Q: The target is a metal-binding protein from Legionella: MKICLKTLAKEANAQSFAIRLDHRLPPHVDGVCQLVCDIQVEERNDYYLLSLQARGDVRIICQRCLTAFPFLYENQTQIAICSQDEIAERLMEQYECIVLPGSQVDLTEILIDDLYLFTPEKHENLEDCDVETRSFIHEENEMHS

The starting design is a minibinder of 83 residues: SNVGRLSLREVKRGNVRTYLVRLRPEALEEYLEEVLEELRRAGLRIERGEDVILARNEAGDVLVEIHIFPEYSPPIIIIITRN

Predicted structure:
Amino acid sequence: MKICLKTLAKEANAQSFAIRLDHRLPPHVDGVCQLVCDIQVEERNDYYLLSLQARGDVRIICQRCLTAFPFLYENQTQIAICSQDEIAERLMEQYECIVLPGSQVDLTEILIDDLYLFTPEKHENLEDCDVETRSFIHEENEMHS
Amino acid sequence: SNVGRLSLREVKRGNVRTYLVRLRPEALEEYLEEVLEELRRAGLRIERGEDVILARNEAGDVLVEIHIFPEYSPPIIIIITRN
């Protein structure tokens, strides 16, 4: 879903989207993801500030034990959308940055990348893996095939 | 080079910086080689695998990790740097 930053920057209120992600998902994300995404855009002098809140249930395939588990995905971020690397370098201590040649962004692409960047690839605690797997992979390096 | 780069996403969390780069398919190898040349000029040792490239300091610590996803459309590279 493509969004126009200039148009959205004129809106006073945050906009809400229901988004279905069903292709090109990270390998550790199982099946279809339904996310609710609230966005607000502010125009700055040389960048747009995208405020993004995304939430939904995500099904994770643990890369350690291969058992699927539910993960409640919530992400709140501010992303500076910049036309030049120099602008992003100035802002990256304060915001996440996207460098694009233009004023349109693909919200679907942003959310798919968020799944790659911000979801676990495995159970956060080894004890949530099955008992036999836990015994062999307590230290991940010792379970190399 | 910015030739063939469609977008760059930068995320900083703690001492880790992550760069997600979307590229035109024909630019993937050239972009990657420019990144590797920059790492070599910084004095890092390059260990190149099939889908993952590691750059280590003299002590053997991994300072840069590069993941290559040519199967995405457009393809992506994820670069993870550590202080």

Where do they meet?

A: The binder's first strand pairs with a target strand at C97 and V99. Around it, the target presents acidic residues, including D85, E93, E96 and D113, among nonpolar ones such as M92 and L117. Every structure and binding outcome here comes from computation, not from experiment.

Q: Is there any binding benefit from R5Q?

A: None, it's a predicted liability. R5, in a binder loop, forms a salt bridge with target D85. Glutamine is polar but uncharged, so it cannot keep that bridge, and the variant has no reliable pose.

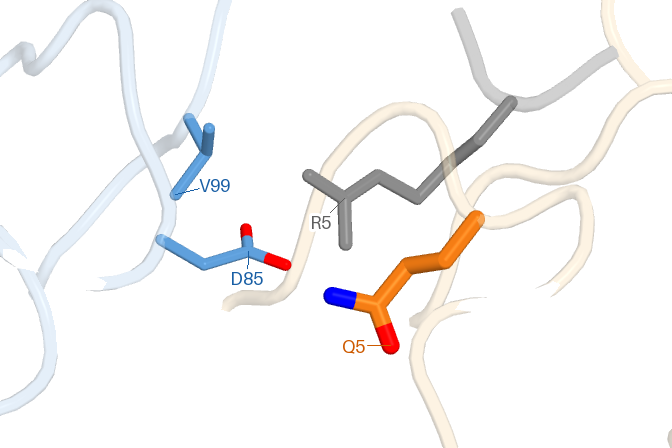
R5Q near target D85 and V99, with the old side chain gray, the new one orange and target residues blue. Dashes in these pictures mark polar contacts in a single prediction; the text counts only contacts that most of the models share.

Q: Is the R13L variant better or worse at binding than the starting design?

A: It is predicted to be worse. R13, on the binder's first strand, pairs with target E96 and rests against F118. Leucine might suit the ring but offers the acid nothing, which may explain why the variant's placement is uncertain.

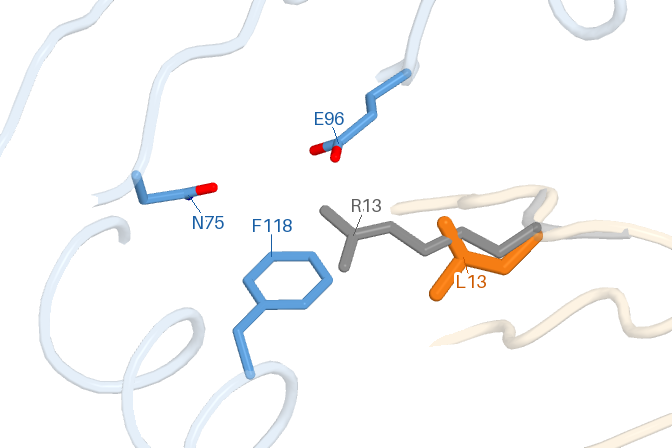
R13L laid onto the earlier pose, near target E96 and F118.

Q: What happens to affinity with R5H and L6Q?

A: Predicted affinity falls sharply. Histidine is mostly neutral, a poor partner for target D85, while binder L6 only grazes target L100 and P101 to begin with. No clear pose emerges, and the two effects can't be separated.

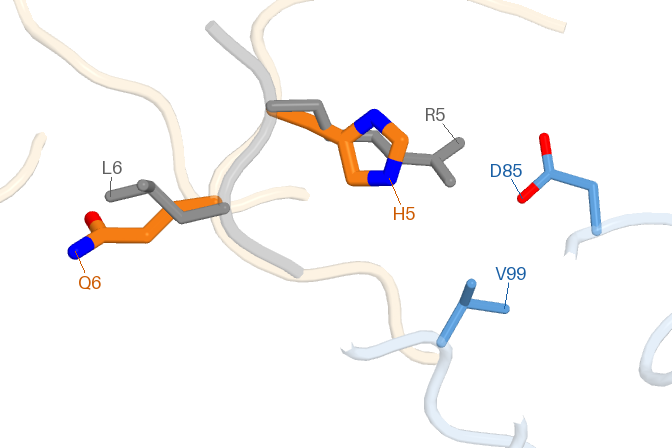
R5H and L6Q laid onto the earlier pose, near target D85 and V99.

Q: Tighter or looser binding after P75I?

A: Much tighter, as modelled. P75, on the binder's sixth strand, has no stable target contact, whereas isoleucine packs against target Y116. Binder I77 takes over from I78 on that ring, and binder F69 gains target P27. Isoleucine probably helps both by covering the tyrosine and by restoring the backbone NH that proline lacks. This variant becomes the working design.

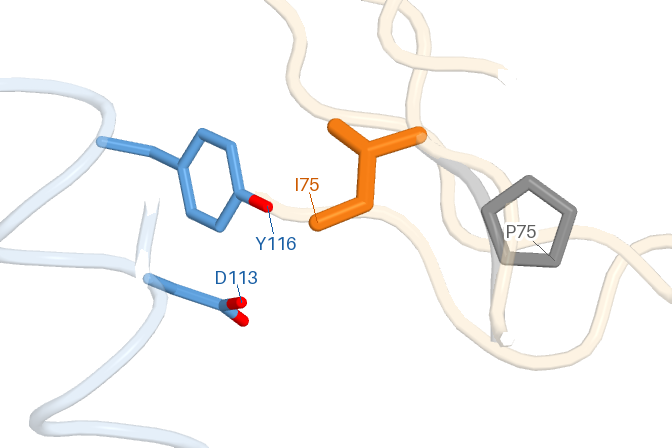
P75I near target D113 and Y116, with the old binder laid onto the new pose.

Q: How would adding R22Y and F69V change the interaction?

A: They are expected to weaken it greatly. R22, on the binder's second strand, bridges to target D113 and lies against E109. F69, on its fifth, covers target P27 and Y116. A charge and a large ring go together, leaving no dependable pose, and either loss could be responsible.

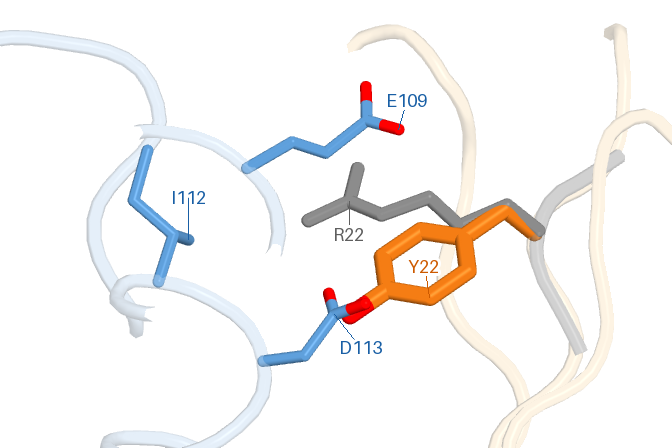
R22Y laid onto the earlier pose, near target E109, I112 and D113.

Q: Any binding benefit from T18Q?

A: None, it's a large predicted liability. T18, on the binder's second strand, only brushes target L117, yet the variant cannot be placed with confidence. The contacts don't explain this result.

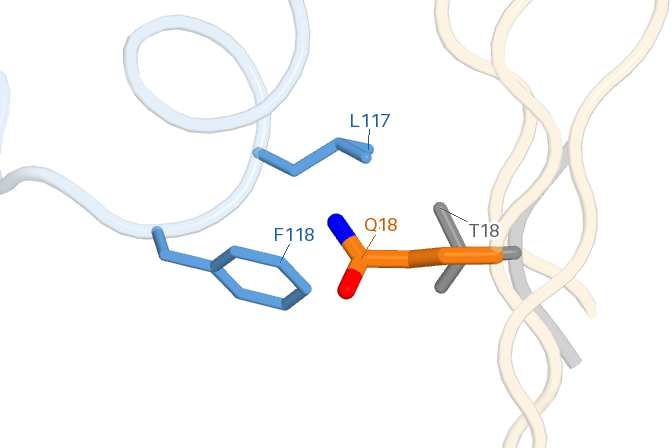
T18Q laid onto the earlier pose, near target L117 and F118.

Q: Is the variant with R5L and R9M better or worse than the working design?

A: Its predicted binding is far worse, with no settled pose. R9, on the binder's first strand, bridges to target E96 and D114 while lying against I98 and L117. Methionine could mimic that packing but not the charge, and R5L also gives up the bridge to target D85.

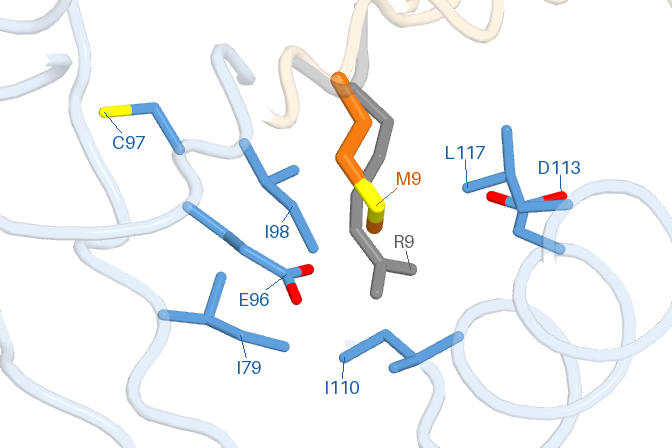
R9M laid onto the earlier pose, near target E96, I98, D113 and L117.

Q: What happens to affinity when R22G is introduced?

A: Computed affinity drops steeply, and the pose is unresolved. Glycine has no side chain to reach target D113 or E109, and its flexibility may also loosen the binder's strand.

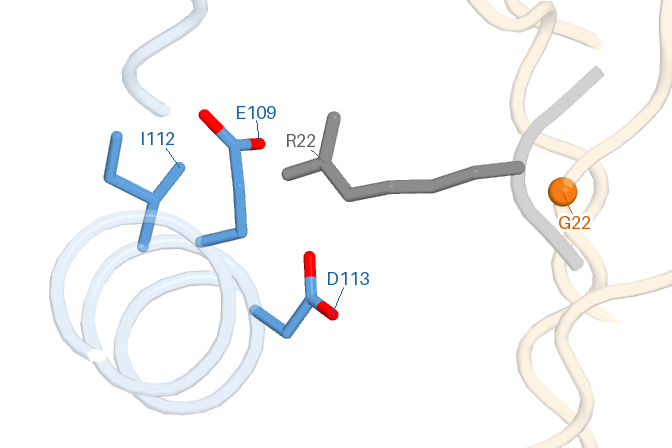
R22G beside target E109, I112 and D113.

Q: Tighter or looser after R5Q with L8A?

A: Much looser in the prediction, with no trustworthy pose. Binder L8 holds target V99 through both a backbone hydrogen bond and side-chain packing. Alanine could keep the bond but offers less surface, plausibly compounding the loss of the bridge to target D85.

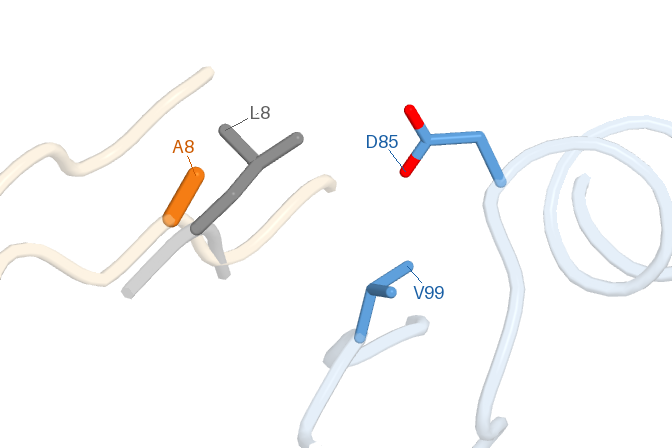
L8A with target D85 and V99.

Q: How would R5K change the interaction?

A: It would weaken it greatly, as modelled. Lysine keeps the charge but finds no steady partner, so the bridge to target D85 disappears, and binder L8 loses its hold on target V99. Charge alone seems insufficient here: arginine's longer reach and forked hydrogen-bonding tip may matter.

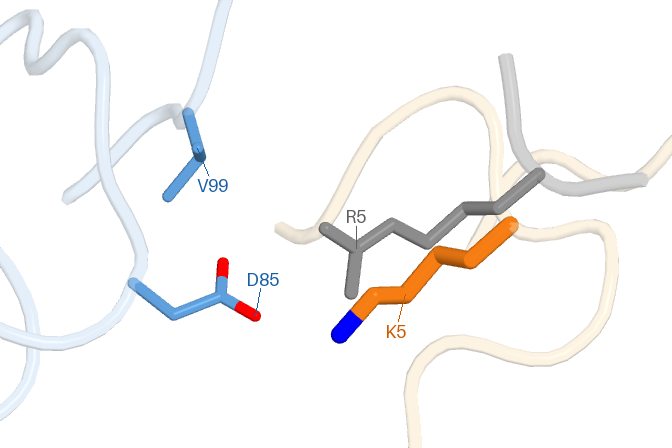
R5K with target D85 and V99.

Q: Any binding benefit from R17V with I75M?

A: None, the pair is a major predicted liability. R17, on the binder's second strand, bridges to target E89 and E93 and leans on M92, while valine makes no lasting contact. Binder M75 still meets target Y116. That points toward R17V, although neither mutation is isolated.

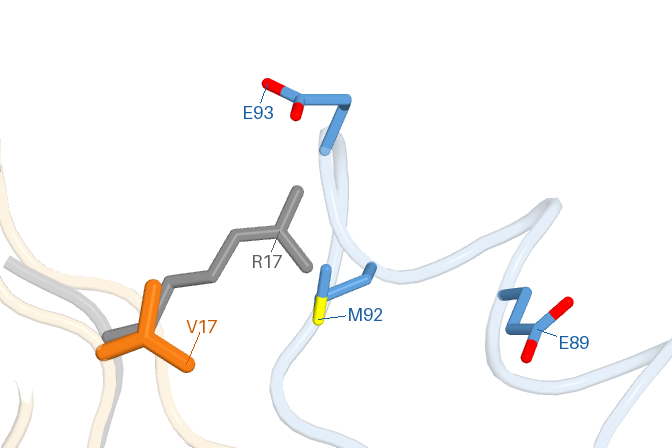
R17V near target E89, M92 and E93.

Q: Is the R9E variant better or worse at binding?

A: Far worse, by prediction, and without a reliable pose. Glutamate puts a negative charge where arginine pairs with target E96 and D114, probably turning attraction into repulsion.

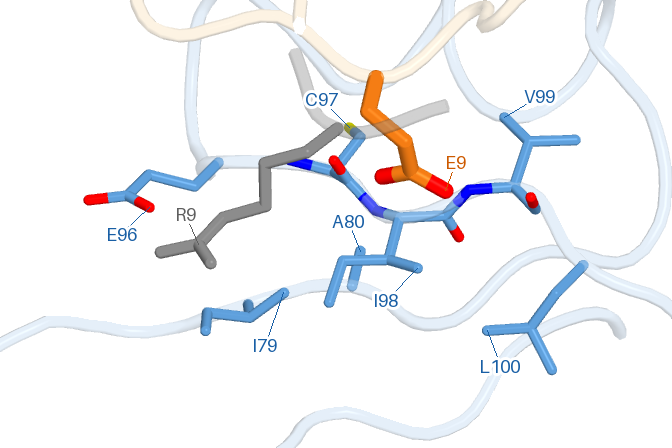
R9E laid onto the earlier pose, near target I79, E96 and I98.

Q: What happens to affinity with S7L and L20K?

A: Predicted affinity falls a long way, and no clear pose remains. Binder S7 only skims target V99, but L20, on the binder's second strand, sits against target D113 and L117. Lysine may fit that packed spot poorly, though this pair alone can't show it.

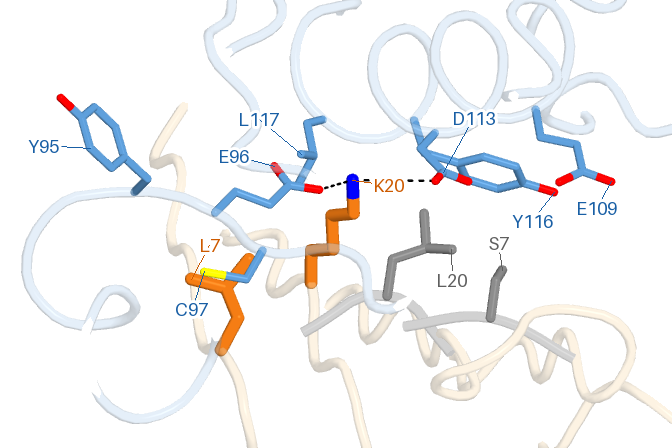
L20K and S7L with target C97, D113, Y116 and L117.

Q: Tighter or looser after K12D?

A: Looser, as computed. K12, on the binder's first strand, forms a salt bridge with target E93. Aspartate merely grazes target M92, and binder R17 loses its own bridge to E93. An acid seems unwelcome beside that glutamate.

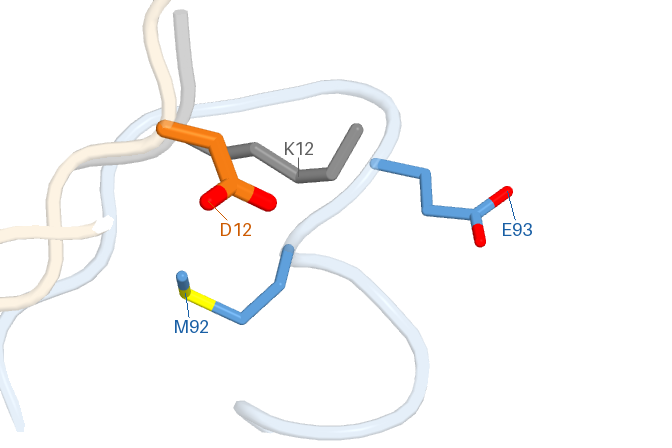
K12D near target M92 and E93.

Q: How would Y19R with F69I change the interaction?

A: They are predicted to weaken it greatly. Binder Y19 lightly touches target E89 and M92, and arginine there finds no steady contact. Binder I69 keeps target Y116 but not P27. The pose shifts, adding packing from binder S7, V11 and L20 but parting L8 from target V99. The new packing apparently cannot make up for the losses, and either mutation could be the cause.

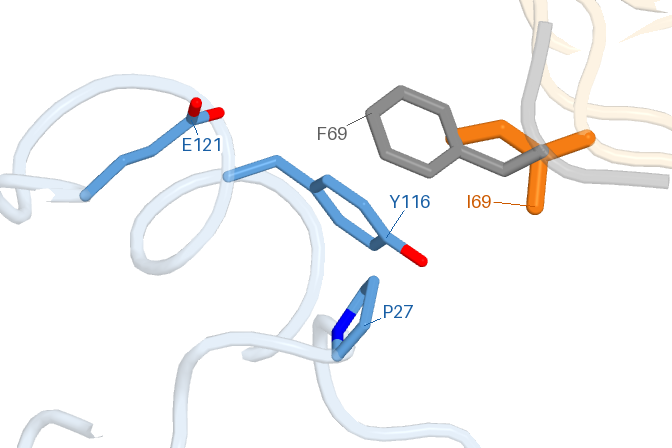
F69I with target P27, Y116 and E121.

Q: Any binding benefit from R22S?

A: None, it's a severe predicted liability, with an uncertain pose. Serine is short and neutral. Glycine fares similarly, as does the pair containing tyrosine, suggesting that this position needs a long, positive side chain for target D113.

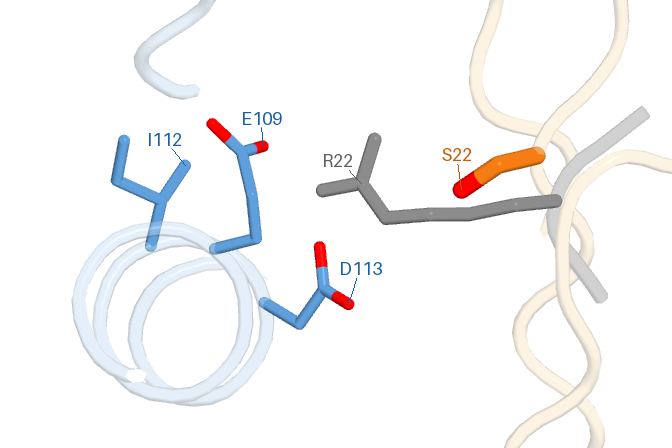
R22S beside target E109, I112 and D113.

Q: Is L20K alone better or worse than the working design?

A: Its modelled binding is far worse, again with no firm pose, so it does harm without S7L. Although target D113 is acidic, burying a charge against target L117 probably costs more than any salt bridge would repay.

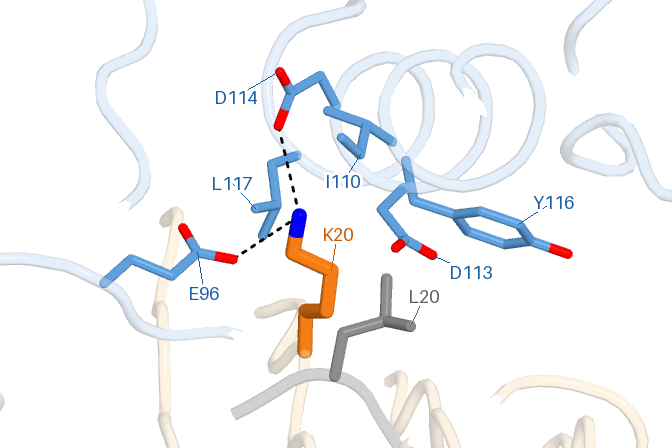
L20K near target D113, D114, Y116 and L117.

Q: What happens to affinity with E10L and K12H?

A: Predicted affinity rises. E10, on the binder's first strand, sits near the like charge of target E89. Leucine removes that conflict while keeping the packing against target M92 and the backbone bond to C97. Binder H12 hydrogen-bonds to target E93 in place of lysine's salt bridge. Elsewhere, binder R17 loses its bridge to target E89, and binder I76 and I78 replace I75 and I77 against target Y116. Relief of repulsion is a plausible cause, but neither mutation can be credited alone. Both enter the working design.

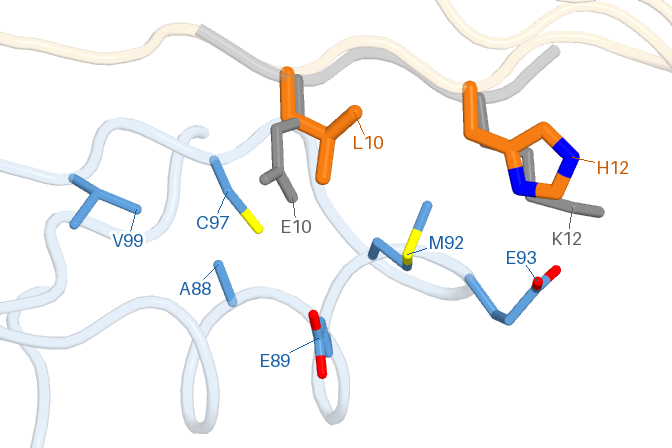
E10L and K12H near target E89, M92, E93 and C97.

Q: Tighter or looser after P74R?

A: Neither, really, in the prediction. P74, in a binder loop, hardly reaches target R24. Arginine bridges to target E109 and D113 and meets Y116, but also approaches the positive R24. Binder L20 gains contact with target Y116 as binder I78 loses it. The gains and costs may cancel, and the mutation is not kept.

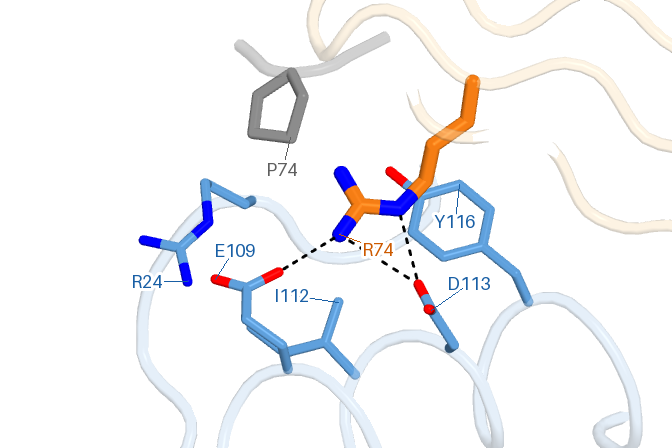
P74R near target R24, E109, D113 and Y116, with the old binder laid onto the new pose.

Q: Which design is best overall?

A: The one carrying P75I, E10L and K12H, with a confidently modelled interface and far better predicted binding than the start: SNVGRLSLRLVHRGNVRTYLVRLRPEALEEYLEEVLEELRRAGLRIERGEDVILARNEAGDVLVEIHIFPEYSPIIIIIITRN

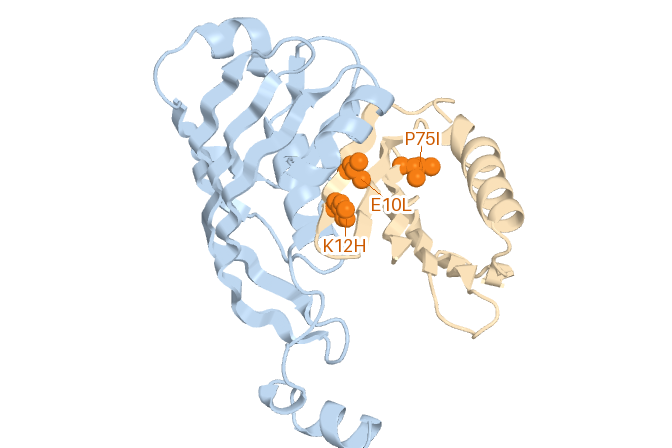
The final complex, with the target pale blue, the binder pale orange and side chains that differ from the start as orange spheres.

Q: What does this target want from a binder?

A: The predictions favor arginines facing its acids: binder R5 at target D85, R9 at E96 and D114, R13 at E96, R22 at D113 and, less certainly, R17 at E93. They also favor a paired first strand, with binder L8 and L10 bonded to target V99 and C97, and a hydrogen-bond donor at binder position 12 for target E93.

Nonpolar side chains suit the rest: binder L20 against target L117, F69 across target P27 and Y116, and the sixth strand's isoleucines around that same tyrosine. Isoleucine is favored over proline at binder position 75, even though its neighbors make the contact in the final model.

The predictions argue against replacing those arginines, even with lysine at position 5, and against acids at binder positions 9 and 12, lysine at 20 or glutamine at 18. Extra positive charge is not automatically useful, since even the new salt bridges from position 74 bring no predicted gain.